Scientist: The surface this nanobody covers is mostly helical, with an exposed phenylalanine and tyrosine among loops and charged side chains. The target is a helix-turn-helix DNA binding domain protein from Julieunavirus.

Target sequence: MSPREEVGLPKYPDVEVELLGQDGNGFGIVAKVQRALRQAGVPAAEVTAYVNEATDGDYDNLLAVTGQWITIR

Starting nanobody: QVQLQESGGGLVQAGGSLRLSCAASGRGFIIKNPGWFRQAPGTEREFVAAISWKHSHTYYADSVKGRFTISIDKAKNTVYLQMNSLKPEDTAVYYCAALVRDSDEEAVIYWGQGTQVTVSS

In silico complex, binder last:
């Protein structure tokens, strides 16, 4: 069976990012997730993959990708 | 239609400084949610800096914190990235981006064409 993420679980579920207090700039979300992934020891290639996926579309895509990668609290 | 254009790139020696500018034009577009990204040869694009419209929240990648400063001039509708203490590792094409959230075309990321920054040792 090919490895794939289970439905409803993020790729790095133990990486948690708090989005409370965000002030209107979605790129702040990208900044926080990039930092959290790096601090958790996620390989650099994976961190940049998140950034490219999150920014490859619109704001709804940014939020959806964020939830696919990490746990939003 | 939004058009973003970066400027201020160039060749500089390590330890030097550059200031990048990103101007927006188009029918009443105001830069509210800007960010800077960069892409070095052979890599994918990475986040560099962002600033909220209120200028009370700035975000920086750890690799540039303390050396780069993002700012916005609302009167000129221009975003700046002041880059100090430049290192060869900062060599990349720098892209300005704006995330529009509140207009009829909100939820769209607008990208500039990029400006090359080359830091020689």
């Amino acid at each position: 069976m090919s490895p794939r993420e289970e439905v409803g679980l993020p790729k790095y579920p133990d990486v948690e990012v708090e989005l409370l207090g965000q002030d209107g700039n979605g790129f702040g979300i990208v900044a926080k997730v990039q930092r959290a992934l790096r601090q958790a020891g996620v390989p650099a290639a994976e961190v940049t993959a998140y950034v490219n996926e999150a920014t490859d579309g619109d704001y709804d895509n940014l939020l959806a990708v964020t939830g696919q990668w990490i746990t939003i609290r | 239609q939004v058009q973003l254009q970066e400027s201020g790139g160039g060749l500089v020696q390590a330890g030097g400084s550059l200031r990048l500018s990103c101007a927006a034009s188009g029918r009443g577009f105001i830069i509210k949610n800007p960010g800077w990204f960069r892409q070095a040869p052979g890599t994918e694009r990475e986040f560099v800096a962002a600033i909220s419209w209120k200028h009370s929240h700035t975000y920086y990648a750890d690799s540039v914190k303390g050396r780069f400063t993002i700012s916005i001039d609302k009167a000129k509708n221009t975003v700046y990235l002041q880059m100090n203490s430049l290192k060869p590792e900062d060599t990349a094409v720098y892209y300005c981006a704006a995330l529009v959230r509140d207009s009829d075309e909100e939820a769209v990321i607008y990208w500039g064409q990029g400006t090359q920054v080359t830091v020689s040792s």

Colleague: All the structures and outcomes here are computed, with no experimental check. Numbering runs sequentially along each chain, without an antibody scheme, and the starting design is our first baseline.

Scientist: What does N33K/A50T do to binding strength?

Colleague: Predicted strength falls sharply. In the baseline, N33 in CDR1 rests against target N25, and A50 in CDR2 against target F27. Larger side chains may crowd these spots, but the variant has no reliable pose to show it.

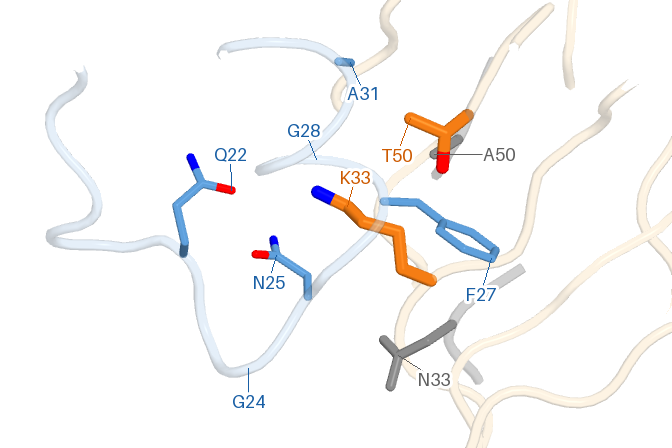
N33K/A50T near target N25 and F27, with old side chains gray, new ones orange and target residues blue. The close-ups each come from a single predicted structure, whose polar contacts are dashed; the discussion ignores those that don't recur across predictions.

Scientist: How would you categorise I51V/L99V?

Colleague: Affinity-reducing, by prediction. I51 in CDR2 hydrogen-bonds to target N25 through its backbone, which valine could also do. L99 in CDR3 lies against target G26, F27 and Y59, and shorter valine may not reach them, though the new pose is uncertain.

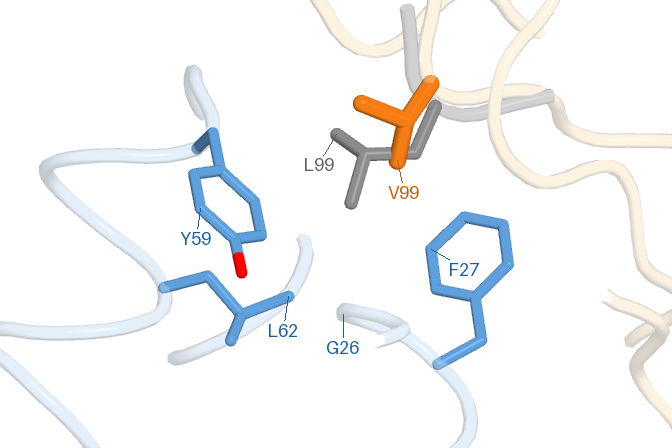
L99V with target G26, F27, Y59 and L62.

Scientist: Should I expect A50L/A107Y to boost binding?

Colleague: No, expect a steep decline. Binder A50 meets target F27, while A107 in CDR3 sits against target Y59, their backbones hydrogen-bonded. No dependable pose emerges, and either bulky replacement could push the surfaces apart.

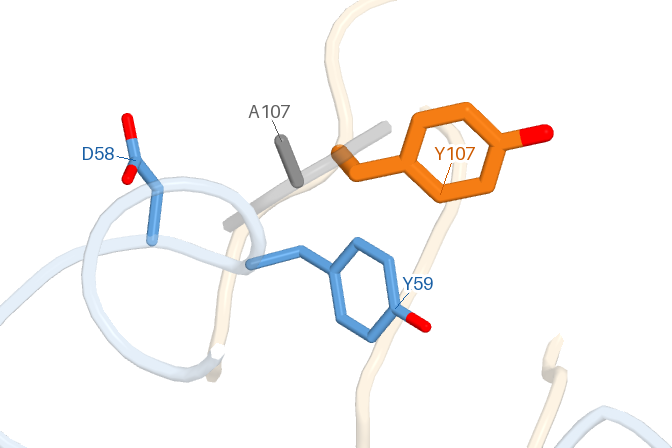
A107Y laid onto the earlier pose, beside target D58 and Y59.

Scientist: What is the impact of N33P/A50P?

Colleague: Modelled binding weakens greatly, and the placement becomes unclear. These positions normally touch target N25 and F27. Proline restricts the backbone and removes its hydrogen-bond donor, so it may distort either site.

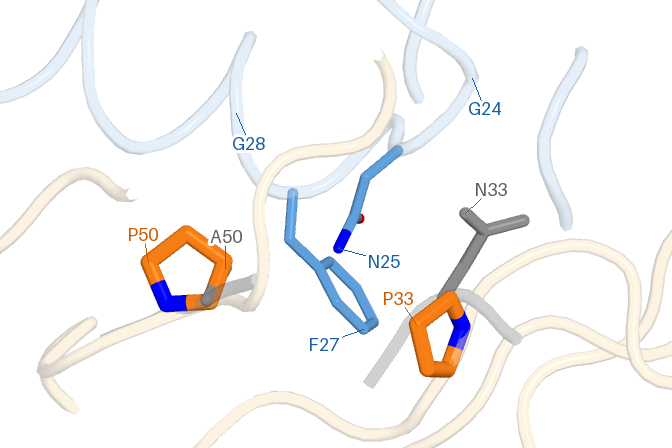
N33P/A50P laid onto the earlier pose, near target N25 and F27.

Scientist: Where does Y59K/A98L fall?

Colleague: It is predicted to be strongly affinity-reducing. The binder's own Y59, in CDR2, lies on target G28 and A31, whereas A98 in CDR3 only grazes target F27. Lysine may cover that small-residue patch poorly, but there is no trustworthy pose to confirm it.

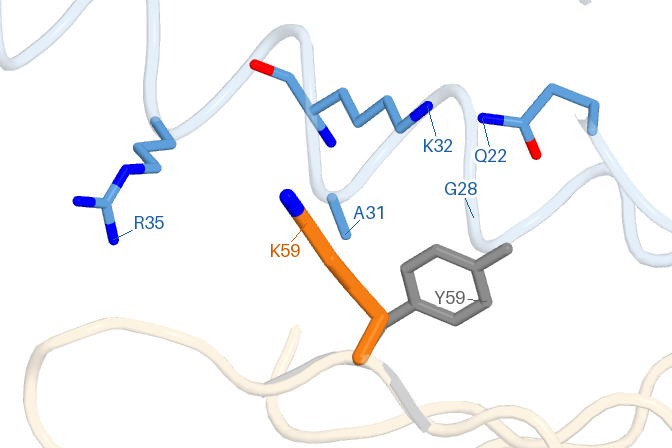
Y59K laid onto the earlier pose, near target G28, A31 and R35.

Scientist: Is a boost likely from A98W/I109T?

Colleague: No, a decline is predicted. I109 in CDR3 covers target F27 and T55, and threonine offers less hydrophobic surface. Tryptophan may also be too large where binder A98 skims that ring. With the pose unresolved, both remain guesses.

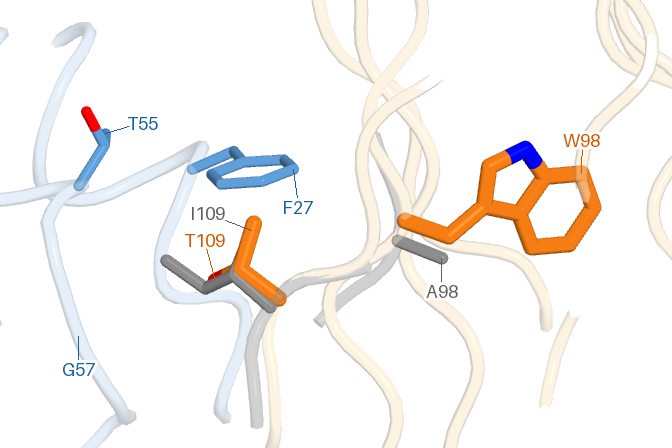
A98W/I109T with target F27, T55 and G57.

Scientist: How does H55F/A107S affect binding?

Colleague: Predicted strength increases, making this the baseline. H55 in CDR2 has no lasting contact, but phenylalanine settles against target Q22 and D23. Binder S107 keeps alanine's backbone bond and packing with target Y59. The ring's added contact is a plausible cause, although neither change appears alone.

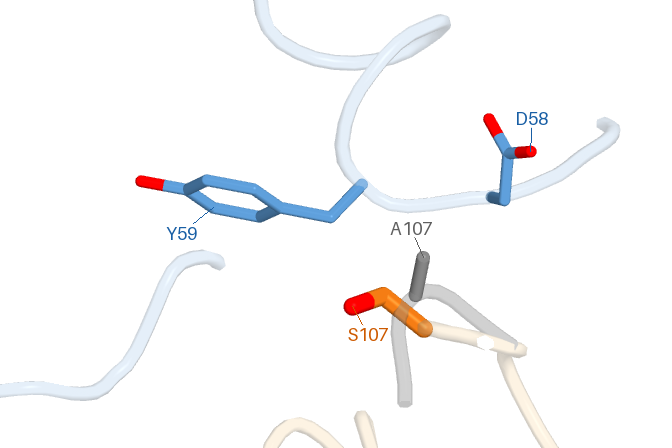
A107S beside target D58 and Y59.

Scientist: Which category fits P34M/F55S/I109P?

Colleague: Affinity-reducing in the prediction. In CDR1, M34 merely brushes target F27, where P34 had a backbone bond to target N25. Binder S55 gives up the ring's packing, and P109 shifts from target F27 and T55 to G57 and D58. Binder F47 and I51 also lose backbone bonds, and new contacts from binder S52 and Y59 to target N25 apparently cannot compensate.

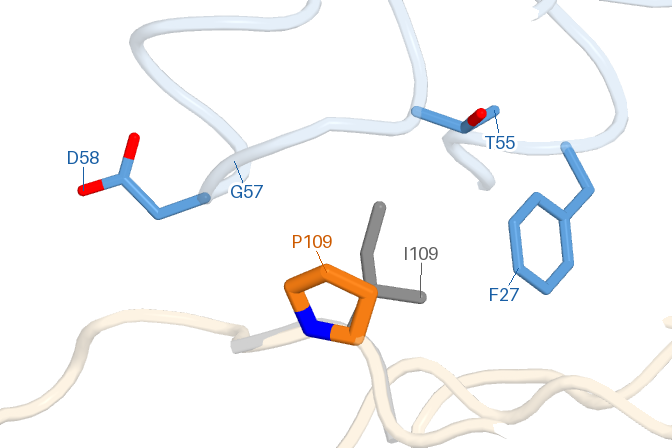
I109P with target F27, T55, G57 and D58.

Scientist: Would E106K/V108T/I109V improve binding?

Colleague: Yes, a gain is predicted, and all three CDR3 changes join the baseline. V109 still covers target F27 and T55 and adds a backbone hydrogen bond with target G57. Binder T108, like valine, makes only glancing contact. K106 just reaches target D58, whose charge should suit lysine better than glutamate. Together these may outweigh the hydrogen bonds lost at binder E44 and I51.

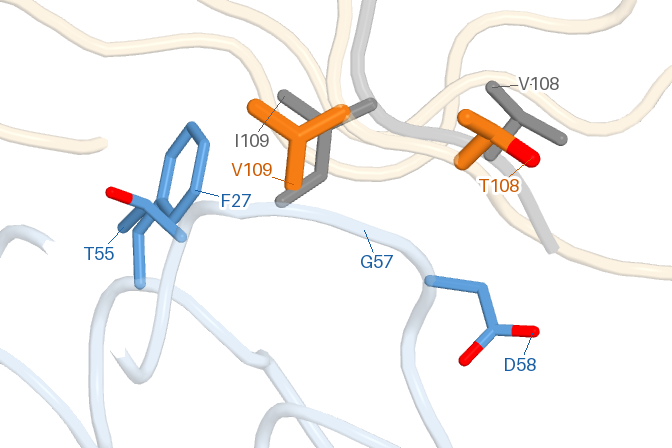
V108T/I109V with target F27, T55, G57 and D58.

Scientist: What happens to binding strength with W53R/S103R?

Colleague: It increases in the prediction, so both carry forward. Neither position, in CDR2 and CDR3 respectively, holds a steady target contact before or after, so direct contacts don't explain it. Elsewhere, binder N33, P34 and I51 gain hydrogen bonds to the target's G24–N25 stretch, while binder F47 and A50 slip off target F27.

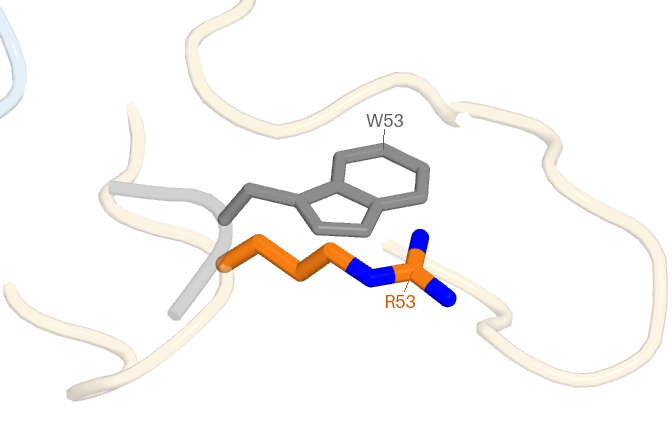
W53R, with no target residue near enough to draw.

Scientist: How do you classify I51F/S107T?

Colleague: As affinity-enhancing, by prediction, and it becomes the baseline. Binder T107 keeps the backbone bond to target Y59 and restores packing that serine had lost along the way, perhaps through its extra methyl. Binder F51 no longer bonds to target N25, and the bonds just gained by binder N33 and P34 go too. However, binder A50 returns to target F27, and binder N33 now touches target G26.

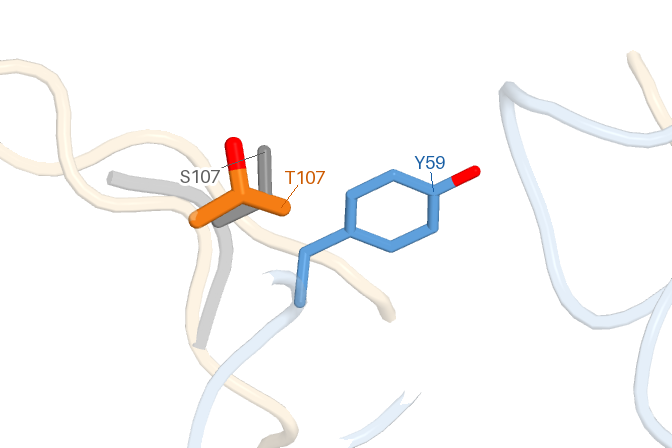
S107T beside target Y59.

Scientist: Should I expect more from Y59Q/V109Q?

Colleague: No, expect much weaker binding. By now binder Y59 hydrogen-bonds to the target's Q22–D23 backbone and to D23 itself, while lying across target G28 and A31. Binder V109 covers target F27. Flexible, polar glutamine probably replaces neither the ring nor the compact hydrophobe, though the variant's pose is unsettled.

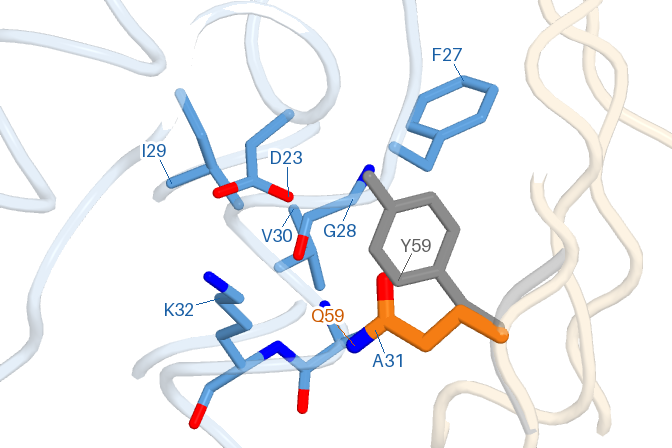
Y59Q laid onto the earlier pose, near target D23, G28 and A31.

Scientist: What effect does P34V/S52R have?

Colleague: Computed binding strength drops steeply, with no convincing pose. Binder P34 only skims target F27, and S52 in CDR2 skims target Q22 and N25. Such light contacts explain little. Arginine may lack room, or proline may help shape CDR1.

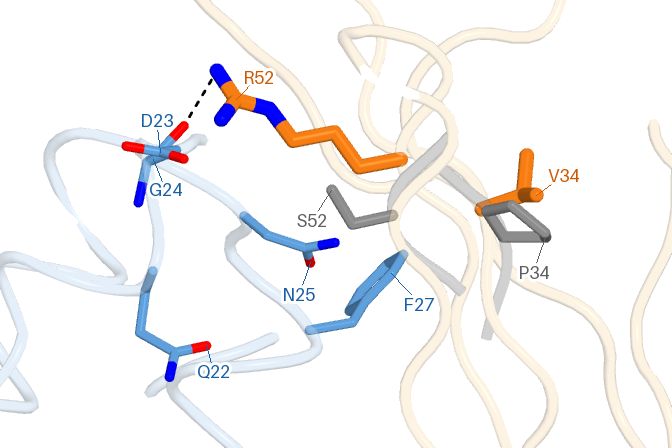
P34V/S52R near target Q22, N25 and F27.

Scientist: And the category for P34G/Y59F?

Colleague: Strongly affinity-reducing, as modelled. Phenylalanine keeps the ring of binder Y59 but lacks the hydroxyl for bonding around target Q22 and D23. Glycine may loosen CDR1 near target F27. Without a firm pose, I can't single out either.

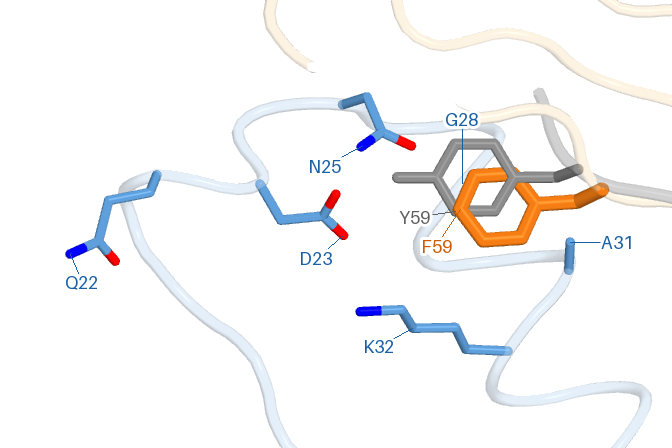
Y59F near target Q22, D23, G28 and A31.

Scientist: Does N33K/T107V promise a boost?

Colleague: No, a large decline is predicted. Binder N33 hydrogen-bonds to the backbone of target N25 and nestles against target G26, a fit that long lysine may not match. Valine resembles binder T107, next to target Y59, but has no hydroxyl. The new contacts are uncertain, though both designs containing K33 fare badly.

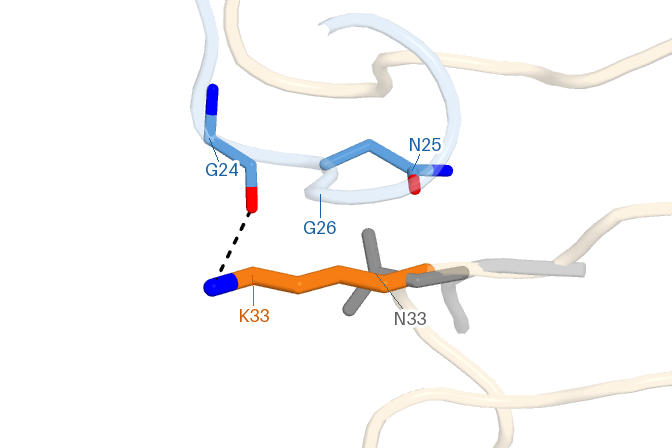
N33K beside target G24, N25 and G26.

Scientist: What is the impact of K54N/L99M?

Colleague: Predicted strength decreases greatly. In CDR2, K54 grazes target N25, and asparagine makes no steady contact. Binder M99 touches target G26, F27 and Y59 just as leucine does. Binder N33 loses target G26, and binder F55 leaves target G21 and Q22. That loosening may contribute, but hardly explains so large a drop.

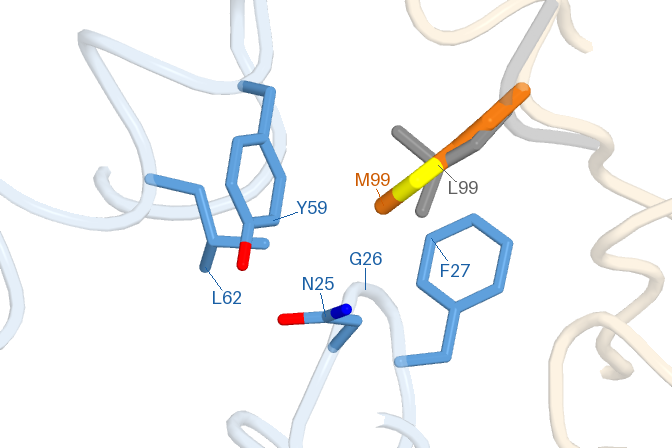
L99M with target G26, F27 and Y59.

Scientist: Which design comes out best overall?

Colleague: The one carrying I51F/W53R/H55F/S103R/E106K/A107T/V108T/I109V. Its predicted binding is far better than the start's, and its modelled interface is confident.

Final sequence: QVQLQESGGGLVQAGGSLRLSCAASGRGFIIKNPGWFRQAPGTEREFVAAFSRKFSHTYYADSVKGRFTISIDKAKNTVYLQMNSLKPEDTAVYYCAALVRDRDEKTTVYWGQGTQVTVSS

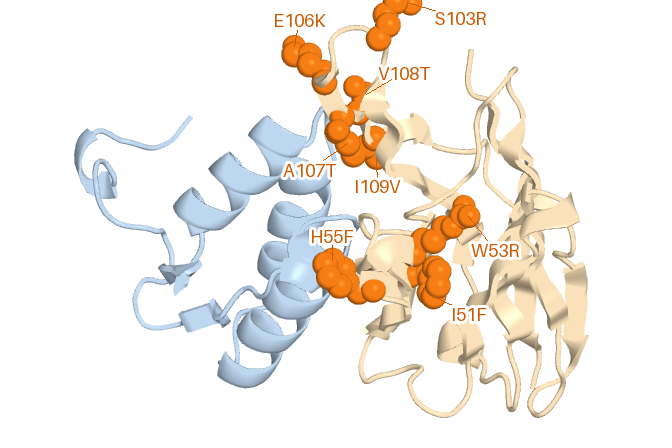
The final complex, with the target pale blue, the binder pale orange and side chains that differ from the start as orange spheres.

Scientist: So what does this target want from a binder?

Colleague: The predictions favor hydrophobic cover for target F27, supplied by binder F37, A50, A97, L99 and V109, with W111 on nearby target T55. In CDR3, they favor a small side chain at 107, serine or threonine in the improved designs, and a compact hydrophobe at 109, whose backbones pair with target Y59 and G57. At the target's G21–G26 stretch, they favor binder N33 for hydrogen bonding, F55 for packing and Y59 for both.

Around the edge, binder K106, E46 and D62 form salt bridges with target D58, R38 and R35, respectively. The framework also contributes through E44 and R45 at target N52, and F47 at target V30, A31 and Q34.

The predictions argue against enlarging binder A50 or A98, replacing binder N33, P34, Y59 or L99, and putting tyrosine or valine at 107, or a polar residue or proline at 109. Every change comes with others, so these preferences are inferred from combinations.